# Side-chain swaps in a minibinder against a bacterial methyltransferase

Target, a bacterial methyltransferase: MAKRSKKTVKSKRAGKPAAKKPAAAAASRIAAVPEEDLIVRIDGEPWVKLADGRELAKWSKQDEIRYNQGNRQAEKYLFFRRVFDFLTENEIRGNYLEFGCHRCRTFRMALTEARRHNQDHMKFFAFDSFEGLPIPTTETSVTKWTQGALTTSEQSFQDLVHKHGIYVDRVKTIKGFYSDSLTDELQTQFVAKENKIALVTVDCDLYESAVPVFDFIEPLLQDGSVIYMDDLFVGNKANPTRGVARAFLEFQKRSKWRFIRHLDVGWWGRTYIARTADDGIDGVY

Starting binder: MREFFDYFDDGKNGYLNEEEFDEALIEVFSALSHGNKHREEMMKVREQVFKDAVKRIAKENGSDSGFFNYDDAKEIVEELIERLLAVKNR

This is the structural model for those sequences.
């Protein structure tokens, strides 16, 4: 249950405007916020509670950032709630795969909702280069090391999973650039162990990264598999000739799977449900 | 330090929220503690630094949550590195 700030700002002597109560975040706080906090009744008719000019008179850049960050997190978490509900109600058994696992943020959302839906059979696979981050230097000589690419290290990802404490024994990391890690041998192993996908998160923004991801997951899909693309509309003003959108459009043309548009996730992402094309019916609903 | 901060700053807004900052401190911890027999003590140090930082910054902001600007984040990360190295080198 996401909490609005309970502390009233009594002391504004920190040299910074006091943070206001949490903004009314539509996505992440709808389920956690009582209806009366979002709805006011005027003449008995429900009305969305709107802030007015007095409430927003000193709306700062920091307020804008806090408001939008909360809304974005809420939208992504709502998607996980909805998709795990879908998987459970439709008895779609399978695993969770995530490609692009940066700060483990999305991965921990998936673990949390999997636990809330008692997905005790599910295995969780994290695919990333995991090359690590340059650690900020200090004046001490011990801290003058740097890393190559700017990604979460495998150890940091594992530490975040361990700290979160959900299904820890079922999480496996697959380290490496996709050209190196998504081998035919690994794919064959996944197929042989019947590691079917229930949900996959594709958090790759580059075309060159997304293509091997789609090729890798294709034999792991089943009727009802959900594919979430976190970057479908990110960059290039949502130009479908670039990035993951292009990769996905090309994948649809060569794949035996049909993809049914499912959930929009914020302004940036979308899920699709995989289906075999049983009767030659070709359409989108 | 700037690249490190910017990596965790999801919105490119010049601040880290509590979750972004928690993740940043875990990255520092993991890098310094990997393969070290004092990992458990180092994690306790990280947790304490995080808790104290959230409490202090929230108080300075006059709120119940912390937003960490670059200068605050830098100061706290440098404190964490120093304290972790002290444990590591024992």
């Amino acid at each position: 249950m996401a909490k609005r700030s309970k502390k009233t700002v009594k002391s504004k002597r920190a040299g910074k405007p006091a943070a206001k109560k949490p903004a009314a975040a539509a996505a992440s706080r709808i389920a956690a916020v009582p209806e009366e906090d979002l709805i006011v009744r005027i003449d008995g008719e429900p009305w969305v509670k709107l802030a007015d000019g007095r409430e927003l008179a000193k709306w700062s850049k920091q307020d804008e950032i806090r408001y939008n960050q909360g809304n974005r997190q809420a939208e992504k978490y709502l998607f996980f709630r909805r998709v795990f509900d879908f998987l459970t109600e439709n008895e779609i058994r399978g695993n969770y795969l995530e490609f692009g696992c940066h700060r483990c943020r999305t991965f921990r959302m998936a673990l949390t909702e999997a636990r809330r839906h008692n997905q005790d059979h599910m295995k969780f696979f994290a695919f990333d280069s995991f090359e690590g981050l340059p650690i900020p230097t200090t004046e001490t000589s011990v801290t003058k090391w740097t890393q190559g690419a700017l990604t979460t290290s495998e150890q940091s990802f594992q530490d975040l999973v361990h700290k979160h404490g959900i299904y820890v024994d079922r999480v496996k990391t697959i380290k490496g650039f996709y050209s190196d890690s998504l081998t035919d041998e690994l794919q064959t192993q996944f197929v042989a162990k019947e590691n079917k996908i229930a949900l996959v998160t594709v958090d790759c923004d580059l075309y060159e990264s997304a293509v091997p991801v789609f090729d890798f997951i294709e034999p792991l899909l089943q009727d009802g598999s959900v594919i979430y693309m976190d970057d479908l509309f990110v960059g290039n003003k949502a130009n479908p000739t670039r990035g993951v959108a292009r990769a996905f459009l090309e994948f649809q043309k060569r794949s035996k799977w049909r993809f049914i548009r499912h959930l929009d996730v914020g302004w940036w992402g979308r899920t699709y449900i995989a289906r075999t094309a049983d009767d030659g019916i070709d359409g989108v609903y | 330090m700037r690249e490190f901060f910017d990596y965790f700053d999801d919105g490119k807004n010049g601040y880290l929220n509590e979750e972004e900052f928690d993740e940043a401190l875990i990255e520092v911890f993991s890098a310094l503690s990997h393969g070290n027999k004092h990992r458990e003590e180092m994690m306790k140090v990280r947790e304490q630094v995080f808790k104290d930082a959230v409490k202090r910054i929230a108080k300075e902001n006059g709120s119940d949550s912390g937003f960490f600007n670059y200068d605050d984040a830098k100061e706290i990360v440098e404190e964490l590195i120093e304290r972790l190295l002290a444990v590591k080198n024992r």

All structures and changes in binding described here were computed, and none was checked by experiment.

## Asp22→Tyr and Asn61→Gln

Where Asp22→Tyr and Asn61→Gln were made, the binder's predicted affinity slipped below that of the parent sequence (the best design so far, initially the starting binder). Asp22, in the binder's helix 2, had formed a salt bridge with target Lys163, while Asn61 in helix 3 had no stable contact. The candidate could not be placed reliably on the target and was dropped. Losing the charge pair was a plausible cause, although neither swap was tested alone.

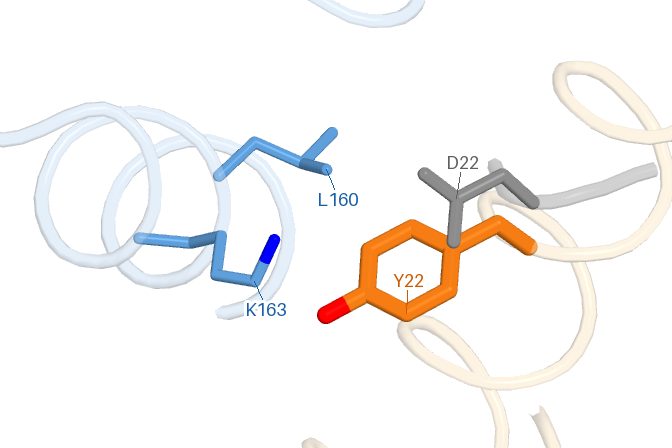
Binder Asp22→Tyr, with the old side chain in gray, the new one in orange, and target Leu160 and Lys163 in blue. Dashes in these pictures mark polar contacts in a single prediction; only those that persist from model to model count as bonds in the text.

## Arg46→Glu

Arg46→Glu left the binder's modelled hold on the target about as it was. In helix 3, Arg46 had put a positive charge near target Lys163, and glutamate turned that repulsion into a salt bridge. The binder also shifted, gaining some contacts but losing those with target Ile65 and Gln69, which may have offset any benefit. The parent sequence stayed.

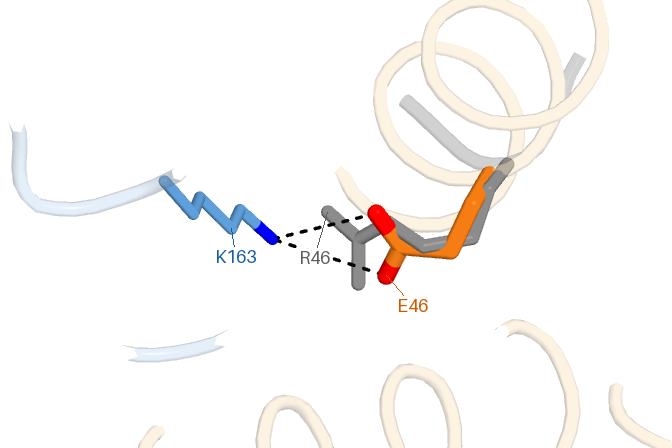
Binder Arg46→Glu with target Lys163.

## Asn17→Tyr

Computed binding strength for the Asn17→Tyr candidate seemed level with the parent sequence. At this binder loop position, tyrosine preserved a hydrogen bond to target Gln69 and added packing against Gln69 and Ile65. The site evidently had room for a ring, but the extra contact brought no clear gain and the swap was not kept.

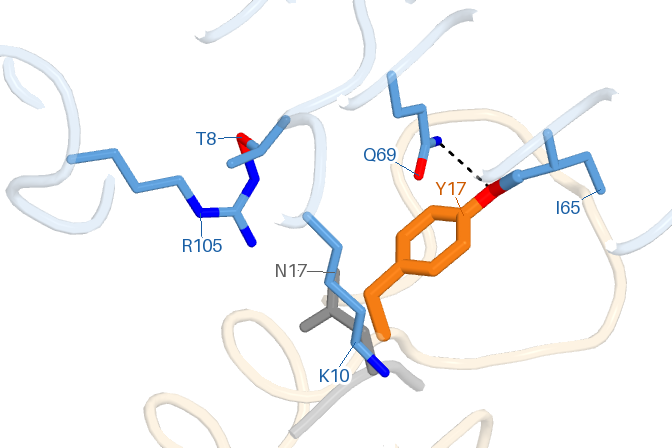
Binder Asn17→Tyr with target residues including Ile65, Gln69 and Arg105.

## Asn13→Ala and Ala31→Leu

As a set, Asn13→Ala and Ala31→Leu roughly matched the parent sequence in predicted binding. Shortening binder loop residue 13 removed its contact with target Ile65. In helix 2, Ala31 had rested against target Ile135, whereas the larger leucine met target Trp145 and Thr152 in a shifted pose. Gains and losses may have cancelled, and neither swap was retained.

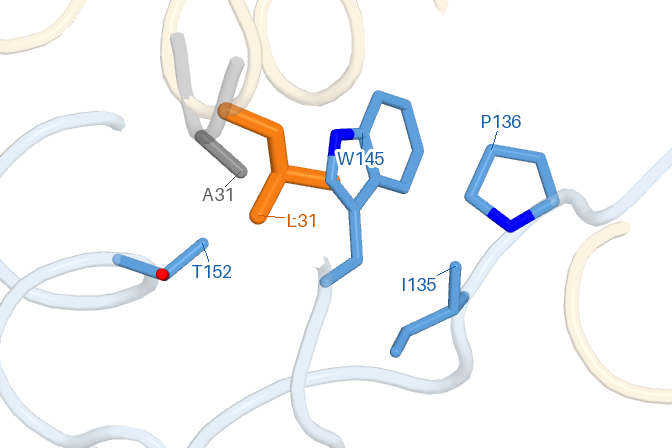
Binder Ala31→Leu with target Ile135, Pro136, Trp145 and Thr152.

## Tyr7→Lys

Once Tyr7→Lys was in place, the binder was expected to bind much as before. Tyr7, in helix 1, had lain against target Arg103, Leu133, Leu150 and Thr151 and hydrogen-bonded to Thr152. Lysine kept only the Leu133 contact and a backbone hydrogen bond to Arg103. Binder Asp10 and Glu23 also lost their salt bridges to Arg103, while binder Phe8 gained a backbone hydrogen bond to target Arg105. The contacts did not explain why these losses cost so little. Tyr7 stayed.

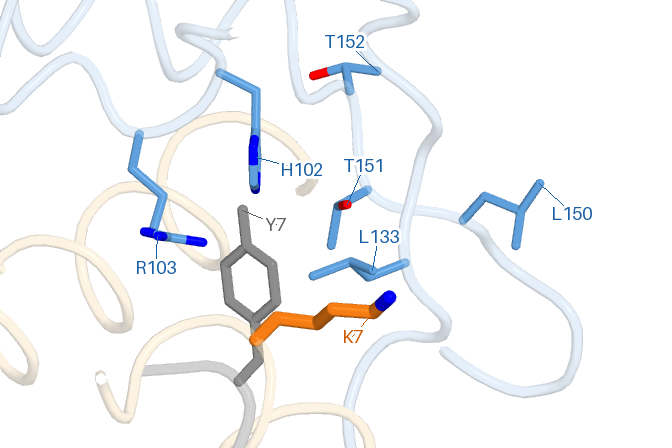
Binder Tyr7→Lys with target residues including Arg103, Leu133, Leu150 and Thr152.

## His34→Glu and Asn61→Asp

Relative to the parent sequence, His34→Glu with Asn61→Asp made the modelled interaction neither stronger nor weaker. The binder's loop histidine had packed against and hydrogen-bonded to target Gln155, while glutamate only grazed Gln155 and Thr152. Binder position 61 made no lasting contact in either form. The histidine's hydrogen bond therefore appeared dispensable, perhaps because water could replace it. Neither swap went forward.

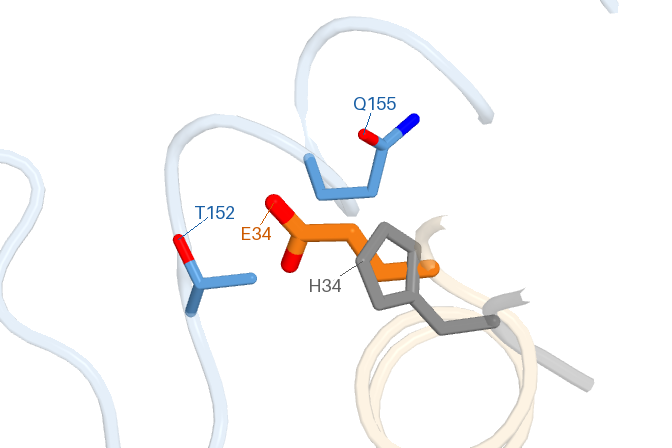
Binder His34→Glu with target Thr152 and Gln155.

## Arg46→Glu and Asn61→Gln

Where Arg46→Glu was combined with Asn61→Gln, predicted affinity was preserved. The like-charge pairing with target Lys163 disappeared again, but this time neither helix 3 residue engaged the target consistently. Together with the single swap, this suggested that the repulsion cost little and that the Glu46 salt bridge was easily lost. The parent sequence was unchanged.

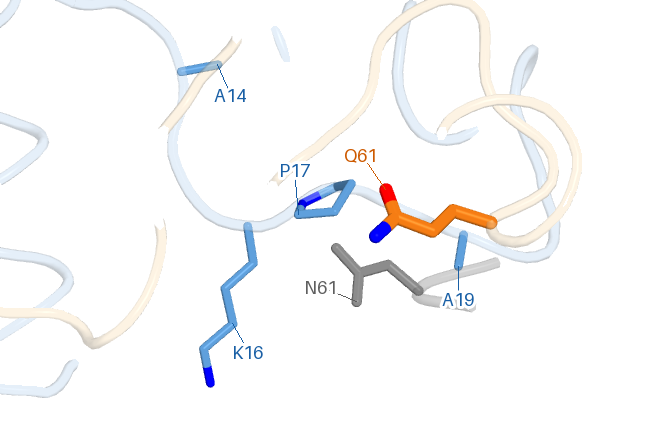
Binder Asn61→Gln with target Ala14, Lys16, Pro17 and Ala19.

## Met1→Ala

Met1→Ala left the computed grip on the target essentially unchanged. The binder's first residue lost its packing against target Pro136, as did binder Phe4, while binder Ile81 picked up target Trp145. Chain ends are often mobile, which may be why the methionine contact mattered little. The swap was set aside.

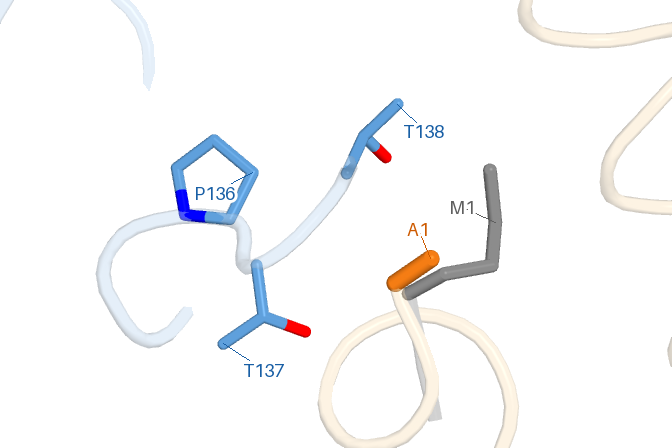
Binder Met1→Ala with target Pro136, Thr137 and Thr138.

## Glu47→Gln

Predicted binding strength for the Glu47→Gln candidate appeared on a par with the parent sequence. Glu47, in helix 3, had only brushed target Lys163, and the neutral glutamine made no persistent contact. So marginal an interaction probably left little to lose. Glu47 remained.

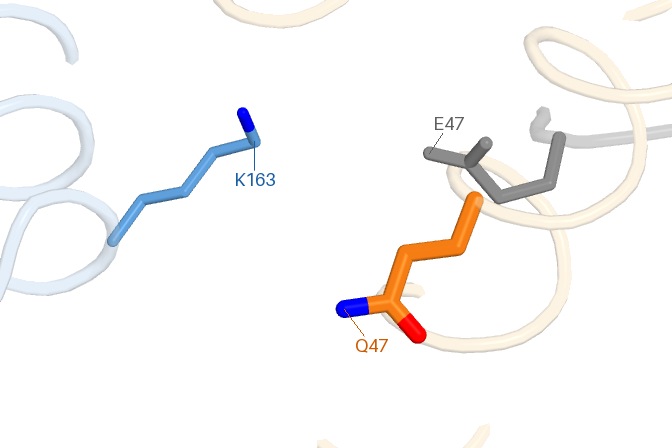
Binder Glu47→Gln with target Lys163.

## Ile26→Tyr and Leu32→Phe

The pair Ile26→Tyr and Leu32→Phe fell far short of the parent sequence in predicted binding. In helix 2, Ile26 had packed against target Leu160, while Leu32 had no regular partner. The candidate gave no trustworthy bound arrangement, so its contacts could not be read. A rigid aromatic ring may have crowded the helix off the target, but the loss could not be assigned to either swap. Both were discarded.

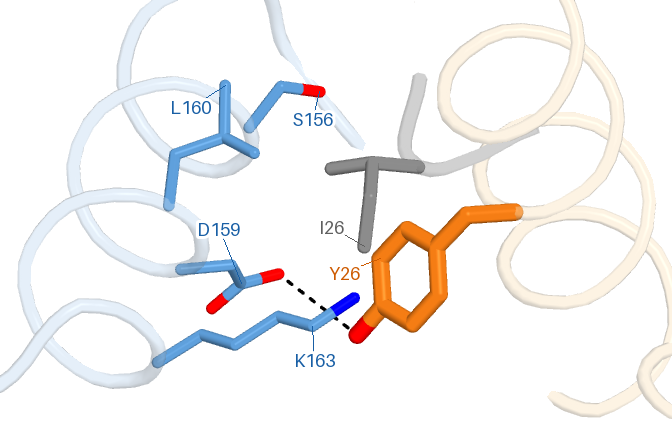
Binder Ile26→Tyr with target Ser156, Asp159, Leu160 and Lys163.

## Ser63→Trp

Once Ser63→Trp was introduced, the binder was predicted to bind about as tightly as before. The loop serine had made no stable contact, whereas tryptophan leaned on target Arg66. Aromatic rings often pair well with arginine, but this contact may have been too peripheral to matter. The swap was not kept.

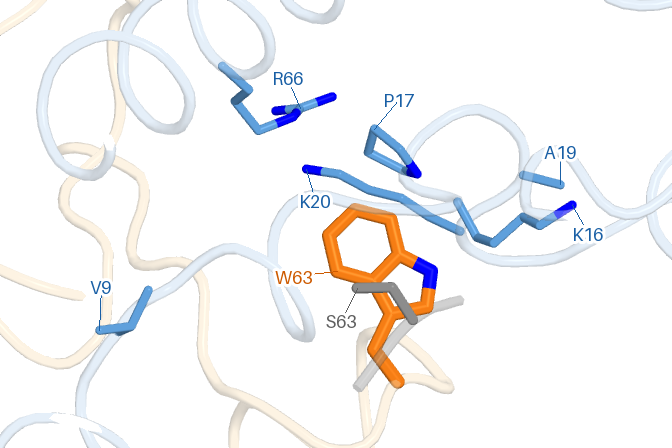
Binder Ser63→Trp with target residues including Lys16, Pro17 and Arg66.

## Glu19→Asp and Ile26→Met

Relative to the parent sequence, Glu19→Asp with Ile26→Met made the predicted interaction far stronger. Both swaps lay in helix 2. Glu19 had scarcely reached target Arg105, and the shorter aspartate settled against it with the same complementary charge. Met26 kept the contact with target Leu160 and extended it to Asp159 and Lys163. As the pose shifted, binder Leu32 met target Trp145 and binder Glu47 formed a salt bridge with Lys163.

Flexible, unbranched methionine may have followed the target helix more closely than branched isoleucine or bulky tyrosine could, although neither swap's contribution was isolated. This candidate became the parent sequence.

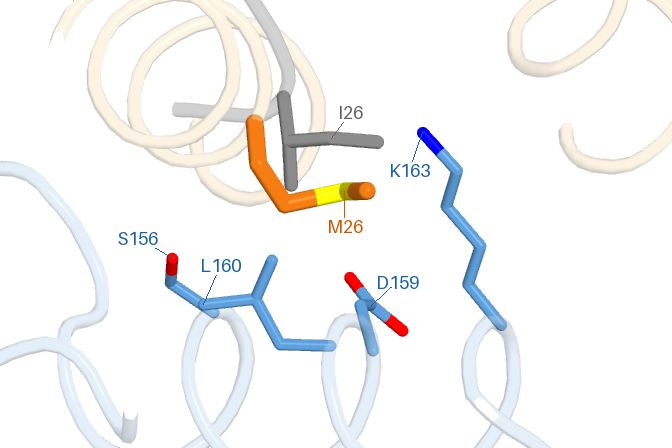
Binder Ile26→Met with target Ser156, Asp159, Leu160 and Lys163.

## Phe8→Asp

Where Phe8→Asp was made, computed affinity dropped far below that of the new parent sequence. The helix 1 phenylalanine had packed against target Arg103 and Leu133. Aspartate could in principle have paired with the arginine, yet no dependable pose emerged. The site probably needed nonpolar bulk more than another negative charge, and aspartate may also have destabilized the helix. Phe8 was retained.

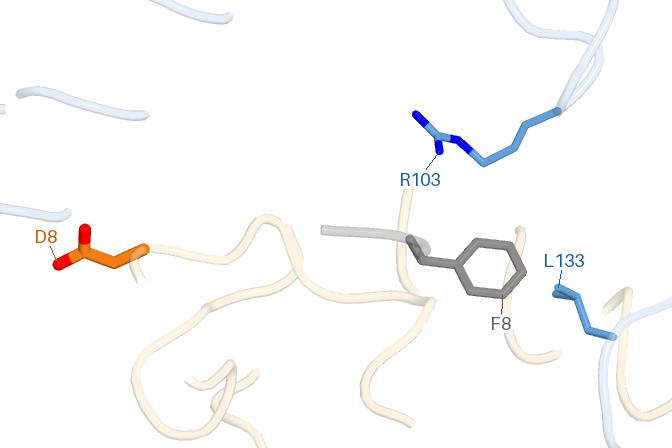
Binder Phe8→Asp, laid onto the parent sequence's pose, with target Arg103 and Leu133.

## Glu27→Tyr

Glu27→Tyr left the binder's predicted hold tighter than that of the parent sequence. Glu27, in helix 2, had touched target Leu133 and hydrogen-bonded to Ser153 and Ser156. Tyrosine instead hydrogen-bonded to the Leu133 backbone and packed against target Leu133, Ile135, Thr152, Ser153 and Ser156. Other binder residues gained contacts with target Gly132, Ile135 and Thr137 and lost some with Leu133, Pro136 and Thr138.

The ring likely filled the space between the target's loop and helix better than glutamate, while its hydroxyl still found a polar partner. The swap was carried forward.

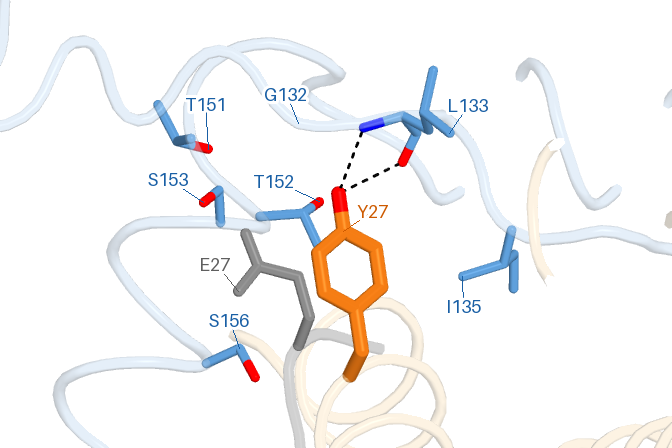
Binder Glu27→Tyr with target residues including Leu133, Ile135, Thr152, Ser153 and Ser156.

## The resulting binder

The best design overall carried Glu19→Asp, Ile26→Met and Glu27→Tyr, and its predicted binding was far better than the starting binder's.

Final sequence: MREFFDYFDDGKNGYLNEDEFDEALMYVFSALSHGNKHREEMMKVREQVFKDAVKRIAKENGSDSGFFNYDDAKEIVEELIERLLAVKNR

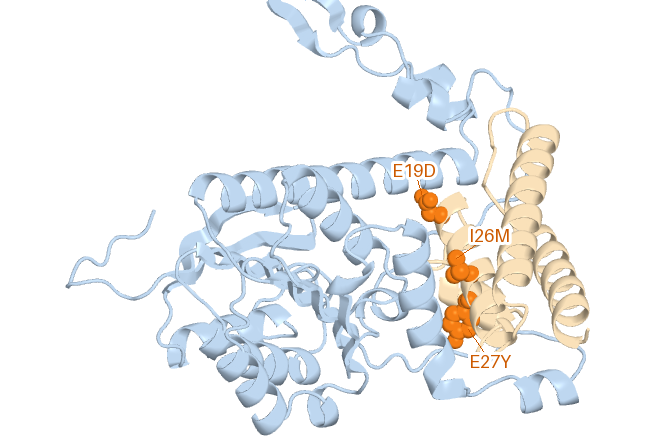
The whole final complex, with the target in pale blue, the binder in pale orange and the swapped side chains as orange spheres.

## What this target wants from a binder

The predictions favored a binder whose helix 2 fitted closely against the target. That meant tyrosine at position 27, between target Leu133 and Ser156, and flexible, nonpolar methionine at 26, across target Asp159, Leu160 and Lys163, accompanied by a short acidic residue at 19 beside target Arg105. In helix 1, they favored keeping aromatic Phe8 against target Arg103.

Complementary charges surrounded this core in the final model. Binder Asp10 paired with target Arg103, binder Glu23 with target Arg103, Arg105 and Arg108, binder Asp22 and Glu47 with target Lys163, and binder Arg39 with target Asp159. Most of these pairs were not tested individually.

The predictions argued against aspartate at binder position 8, against aromatic residues at 26 and 32 together and, less directly, against replacing the acid at 22 with tyrosine. The swaps tried at binder positions 1, 7, 13, 17, 31, 34, 46, 47 and 63 changed little, so an added contact alone was a poor guide to better predicted binding.